# Mutating a minibinder against a pyruvate/ketoisovalerate oxidoreductase domain

The target is a pyruvate/ketoisovalerate oxidoreductase catalytic domain-containing protein from candidate-phyla bacteria.

Target sequence: MNKNFNIVILGVGGQGLMTLLRVLSEAAFANGLDVKTSELHGLSQRGGSVSVYIRFGDKVWSPLAPQGQADLIIALEQQEALNGLYFANKETVFLVNQYETPTLAQSANQAEIEAELRKITEKVNFLPASELCQKQLANEVVSGVYLLGYALNNGYLPLKKETVIEAIKKTMPEKYQDLNIKALSLP

Starting binder: MDFEEFKKEFAEKMKTKKVPNFEDESWDEEQQLVRIYLKNGITAIYFADKYTMDELVEEATEASK

Predicted starting complex, target first:
Amino acid sequence: MNKNFNIVILGVGGQGLMTLLRVLSEAAFANGLDVKTSELHGLSQRGGSVSVYIRFGDKVWSPLAPQGQADLIIALEQQEALNGLYFANKETVFLVNQYETPTLAQSANQAEIEAELRKITEKVNFLPASELCQKQLANEVVSGVYLLGYALNNGYLPLKKETVIEAIKKTMPEKYQDLNIKALSLP
Amino acid sequence: MDFEEFKKEFAEKMKTKKVPNFEDESWDEEQQLVRIYLKNGITAIYFADKYTMDELVEEATEASK
Repeated sequence: MNKNFNIVILGVGGQGLMTLLRVLSEAAFANGLDVKTSELHGLSQRGGSVSVYIRFGDKVWSPLAPQGQADLIIALEQQEALNGLYFANKETVFLVNQYETPTLAQSANQAEIEAELRKITEKVNFLPASELCQKQLANEVVSGVYLLGYALNNGYLPLKKETVIEAIKKTMPEKYQDLNIKALSLP
Repeated sequence: MDFEEFKKEFAEKMKTKKVPNFEDESWDEEQQLVRIYLKNGITAIYFADKYTMDELVEEATEASK
């Protein structure tokens, strides 16, 4: 029985969610997989939450983001991780970037966020991806690609790293390719 | 077929479909994709360079039913 692999990426506008969606879709297509993708309408008009959903496998019947079926959830900042609970089940892996868009207030601290996620799954990973990308590459904006690299190295994403590198080369402007390949390889 | 002709043909073919959940579409030429906005708040995304016209119309139709 074949199974689809379901990925949710959570963040806010400007954090590169569409870039990650394109890279993952290209990599899955290069492996001969069927791919369906979608995004969820945010309620906020500016700087609001954005979610994208990627499904791939031998045959994907719907681009819909069904409740409780995510295999991997990548949150590009901590506060957005709680929006992933709807999609999570006990086997879901969370990769949460320890980053917060500067605001006057936060709805929860990291410990509170982690506690909520762990009510659903034990597979919760908080990672200083933005900090490491800034420190090592002078560019915190590639933290999403760092998280993909972490997923690949830990077996959380059933794609080959080489296929993802080729997807970066195929989908990104040449001047950004080396930086993103470094980010993918940093974890 | 150039990108403007592709968009026009897609729109014409979609007019023949009964798609009650379809709200709107938009195209991103740089990324070669179409967004299909659905009335339930979901936006289906299709990379146009990965589909024939007929495949794309079928995908958008099924998503919009």

All structures and binding outcomes here are computed predictions, not measurements.

## R35E and L38T

Q: Binder R35 forms a salt bridge with target E39, while binder L38 has no lasting contact. What do R35E and L38T do?

A: Computed binding goes down, so the starting design stays the running best. The mutant cannot be placed reliably on the target. Repulsion from target E39 is plausible, though L38T may contribute.

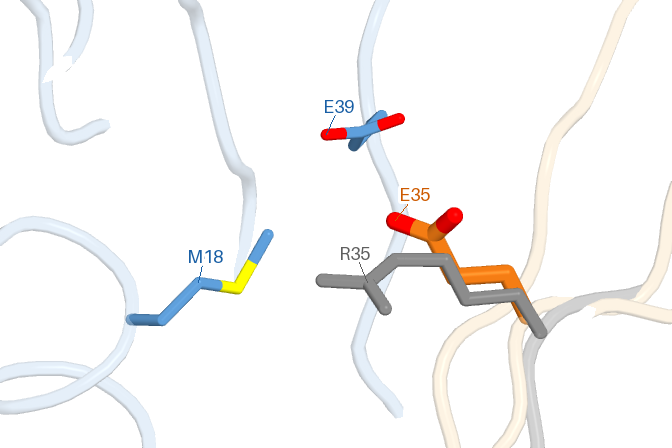
R35E with target M18 and E39, showing the old side chain in gray, the new in orange and the target's residues in blue. Throughout, dashed lines are the polar contacts of just the one model drawn; the description keeps to bonds found in a majority of the models.

## Y37H, I45F and K50L

Q: Binder Y37 touches target H41, binder I45 lies along target T37–E39 and M18, and binder K50 pairs with target E26 and touches F29. How do Y37H, I45F and K50L fare?

A: The modelled interaction gets weaker. Binder F45 additionally reaches target L21 and V52, but the H41 contact and E26 salt bridge disappear. Those losses may outweigh the extra packing.

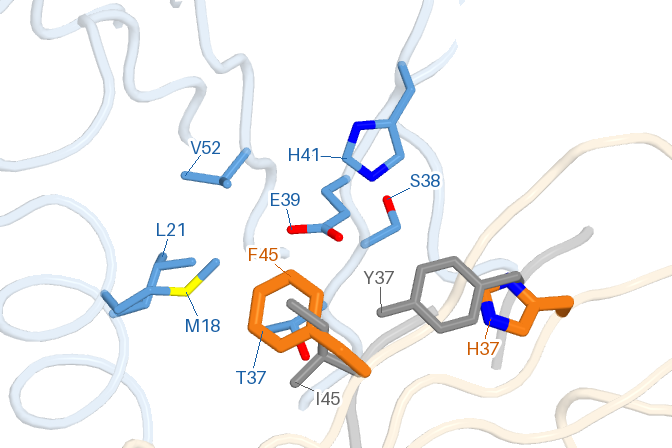
I45F and Y37H with target M18, L21, H41 and V52.

## Q31D and F47V

Q: Binder Q31 makes a backbone hydrogen bond to target R22, and binder F47 rests against the target helix at L21, R22 and S25. What follows from Q31D and F47V?

A: This mutant comes out behind in the prediction. Binder D31 keeps the hydrogen bond and leans on target R22, while binder V47 meets only target F29. Valine is probably too short to cover the helix.

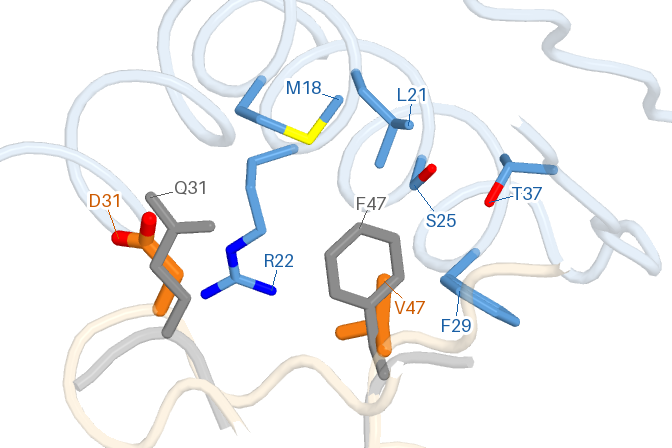
F47V and Q31D with target L21, R22, S25 and F29.

## Q31F and T43I

Q: Binder loop residue Q31 bonds to target R22. Binder strand residue T43 pairs backbones with target E39 and hydrogen-bonds to H41. What about Q31F with T43I?

A: Computed binding goes up, making this the running best. Binder F31 keeps its backbone bond and settles against target M18, T19 and R22. Binder I43 keeps the pairing but loses target H41. Burying the new ring likely helps, although neither mutation is tested alone.

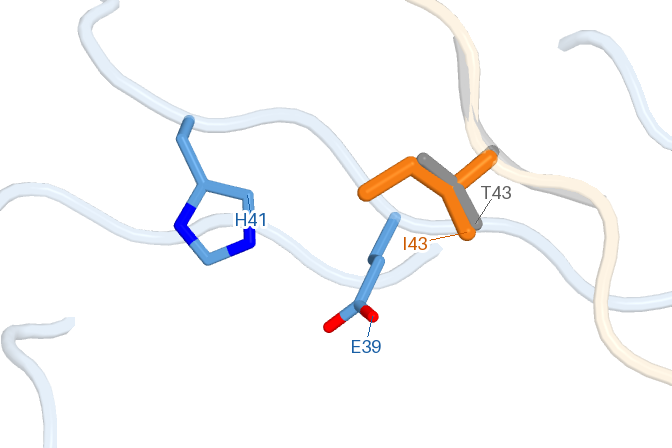
T43I with target E39 and H41.

## Q32W, F47Y and K50R

Q: Binder Q32 grazes target R22, binder F47 covers target L21, R22, S25 and F29, and binder K50 pairs with target E26. What happens with Q32W, F47Y and K50R?

A: The modelled interaction gets much weaker. Binder W32 finds no partner, Y47 loses target L21, and the salt bridges to target E26 and R22 vanish. Binder F31 loses contacts too. Seemingly conservative changes may unsettle the whole patch along the helix.

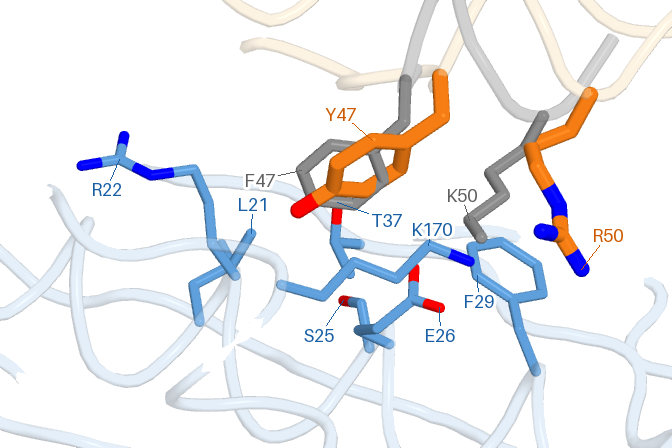
F47Y and K50R with target L21, R22, E26 and F29.

## F47H and E59L

Q: Binder F47 sits on the target helix, and binder helix residue E59 forms a salt bridge with target K36. Where do F47H and E59L lead?

A: The pair is disfavored by the calculation. Binder H47 hydrogen-bonds to target R22 and S25 but leaves L21, and binder L59 only brushes target K36. The polar bonds apparently do not repay the lost packing and charge pairing.

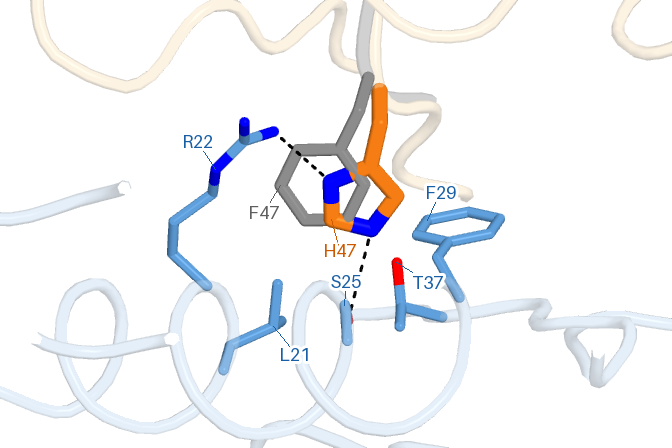
F47H with target L21, R22, S25 and F29.

## R35L, F47Y and K50R

Q: Binder R35 and K50 pair with target E39 and E26, respectively, and binder F47 lies on the target helix. What do R35L, F47Y and K50R bring?

A: Computed binding goes down sharply, with no dependable bound arrangement to inspect. The recurrence of F47Y with K50R casts suspicion on that pair, but R35L also removes a complementary charge.

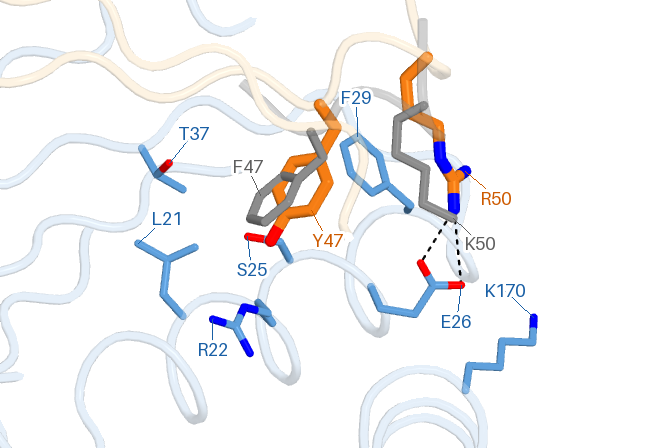
F47Y and K50R with target R22, S25, E26 and F29.

## L33E, Y46K and K50I

Q: Binder strand residues L33 and Y46 skim target M18 and P63, respectively, while binder K50 pairs with target E26. How do L33E, Y46K and K50I compare?

A: They are expected to reduce affinity greatly, and the binder's placement becomes uncertain. Charges replacing hydrophobic residues might disturb its sheet, and isoleucine cannot form a salt bridge.

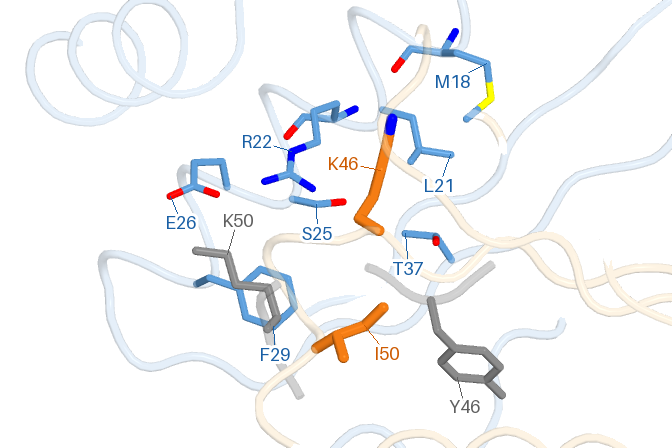
K50I and Y46K, overlaid on the earlier design's pose, with target M18, E26 and F29.

## V19P and A63V

Q: Neither binder V19, in a loop, nor binder A63, in the second helix, stays in touch with the target. What do V19P and A63V change?

A: The mutant comes out ahead in the prediction and becomes the running best. Binder V63 now meets target P63, plausibly extending the hydrophobic interface. Binder P19 makes no lasting contact, though it might stiffen its loop.

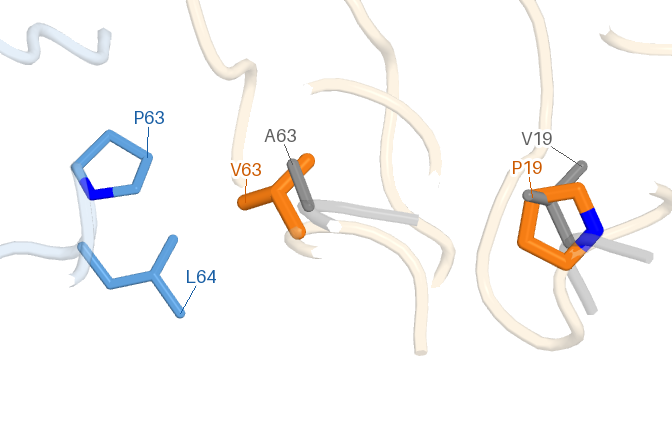
A63V and V19P with target P63 and L64.

## E25F, Q32K and I42E

Q: Binder E25 has no regular partner, binder Q32 grazes target R22, and binder I42 touches target L64. What comes of E25F, Q32K and I42E?

A: Computed binding is about level, so the running best stands. Binder E42 still touches target L64, now joined by binder L38 and V63, while binder F25 and K32 engage nothing. Position 42 appears to tolerate a charge.

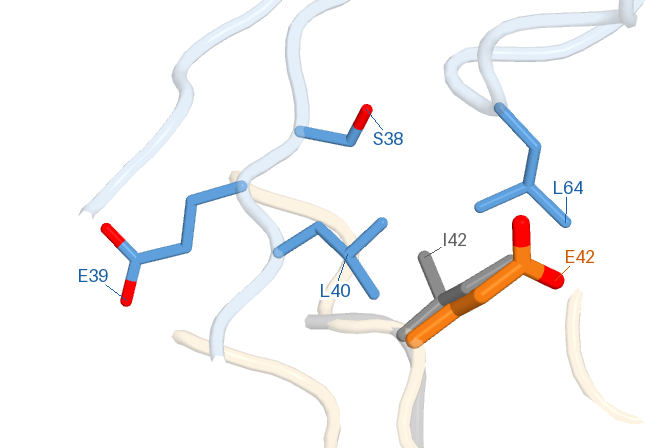
I42E with target L40 and L64.

## L38F and D49E

Q: Binder L38 brushes target L64, and binder loop residue D49 forms a salt bridge with target R22, close to E26. What is the effect of L38F and D49E?

A: They are strongly disfavored by the calculation. Binder F38 makes no sustained contact, and binder F47 loses target F29. Binder E49 loses the bridge yet stays near target E26, so the longer acid may keep the repulsion without the attraction.

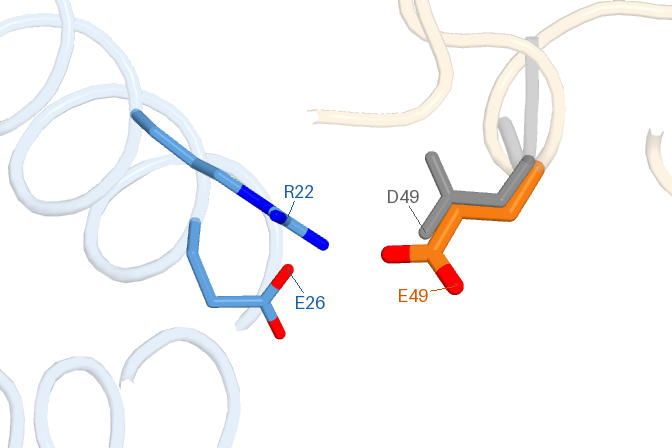
D49E with target R22 and E26.

## F31E, F47Y and K50I

Q: Binder F31, F47 and K50 line the target helix from M18 to F29. How does the design respond to F31E, F47Y and K50I?

A: It comes out far behind in the prediction, and no trustworthy complex emerges. Removing a ring and the partner of target E26, while adding a hydroxyl at binder position 47, probably leaves too little hold on the helix.

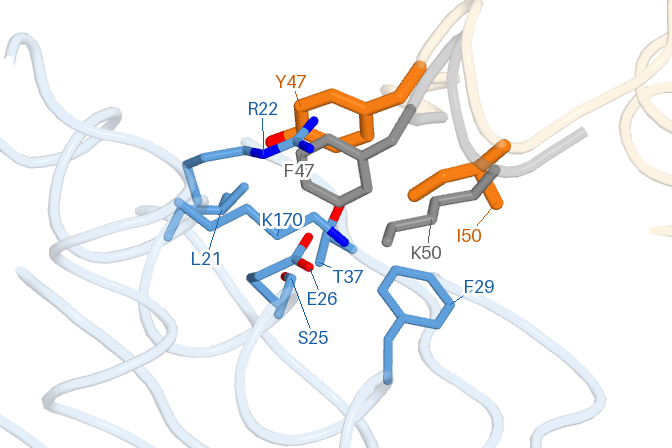
F47Y and K50I, overlaid on the earlier design's pose, with target L21, E26 and F29.

## I43R and K50L

Q: Binder I43 pairs backbones with target E39, and binder K50 contacts target E26 and F29. What do I43R and K50L yield?

A: The modelled interaction gets weaker. Binder R43 adds a salt bridge to target E39 and a hydrogen bond to H41. However, binder L50 cannot pair with target E26, and binder F31 lets go of target R22. Losses along the helix seem to dominate.

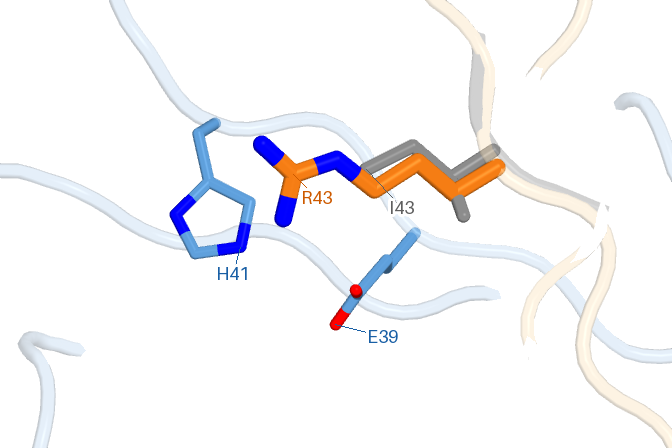
I43R with target E39 and H41.

## F6M, I42E and M53L

Q: Binder helix residues F6 and M53 lack lasting target contacts, and binder I42 touches target L64. What about F6M, I42E and M53L?

A: Together they are expected to enhance affinity, and this becomes the running best. Binder L38 and V63 join E42 against target L64, and binder F47 reaches target T37, though binder I45 loses target M18. The earlier I42E mutant gathered similarly around target L64 without benefit, so contacts explain little. Binder M6 and L53 may act through the fold.

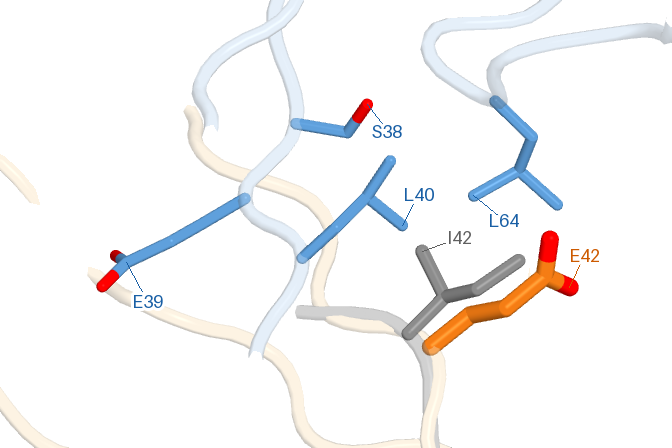
I42E with target S38, E39, L40 and L64.

## L38A and F47L

Q: Binder L38 now rests on target L64, and binder F47 spans the target helix and T37. How do L38A and F47L turn out?

A: The modelled interaction is essentially unchanged, and the running best is kept. Binder A38 loses its contact. Binder L47 holds target R22, S25 and F29 but not L21 or T37, while binder I45 regains target M18. Leucine seems large and nonpolar enough to stand in here.

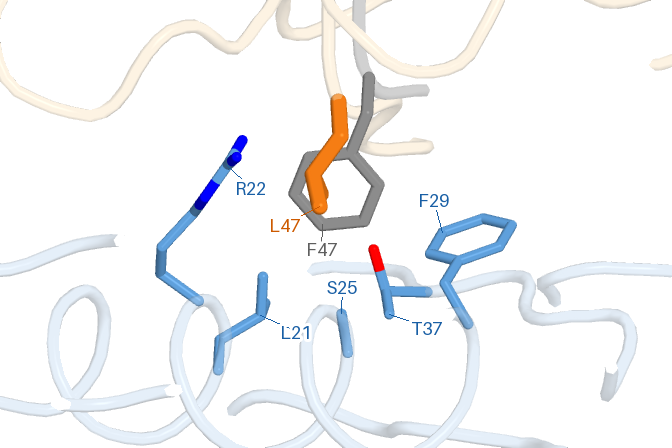
F47L with target L21, R22, S25 and F29.

## What this target wants from a binder

The overall best carries F6M, V19P, Q31F, I42E, T43I, M53L and A63V. It comes out far ahead of the start in the prediction, with a confidently modelled interface.

Final binder: MDFEEMKKEFAEKMKTKKPPNFEDESWDEEFQLVRIYLKNGEIAIYFADKYTLDELVEEATEVSK

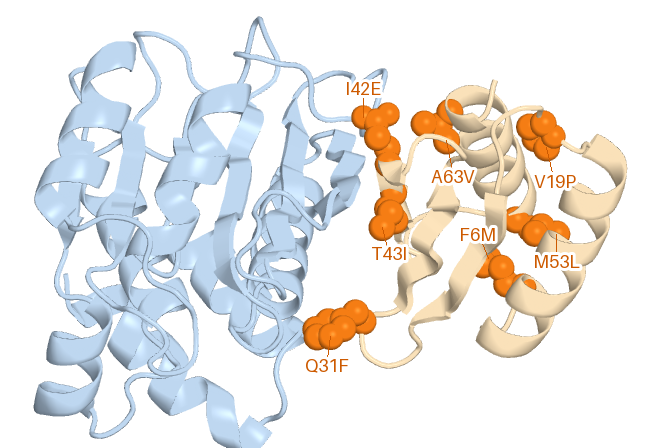
The final complex, with the target pale blue, the binder pale orange and side chains that differ from the start as orange spheres.

The predictions favor a binder strand whose backbone, at I43 and I45, pairs with target E39 and T37. They also favor sizeable nonpolar side chains against the target helix: phenylalanine at binder position 31, and phenylalanine or perhaps leucine at 47. Binder V63 extends the packing to target P63 and L64. Around this core, binder R35, D49, K50 and E59 complement target E39, R22, E26 and K36, respectively.

The calculation disfavors mutants with valine, histidine or tyrosine at binder position 47, a longer acid at 49, or replacements for R35, K50 or E59, even when new contacts appear. Because mutations always come in groups here, each single-position preference remains an inference.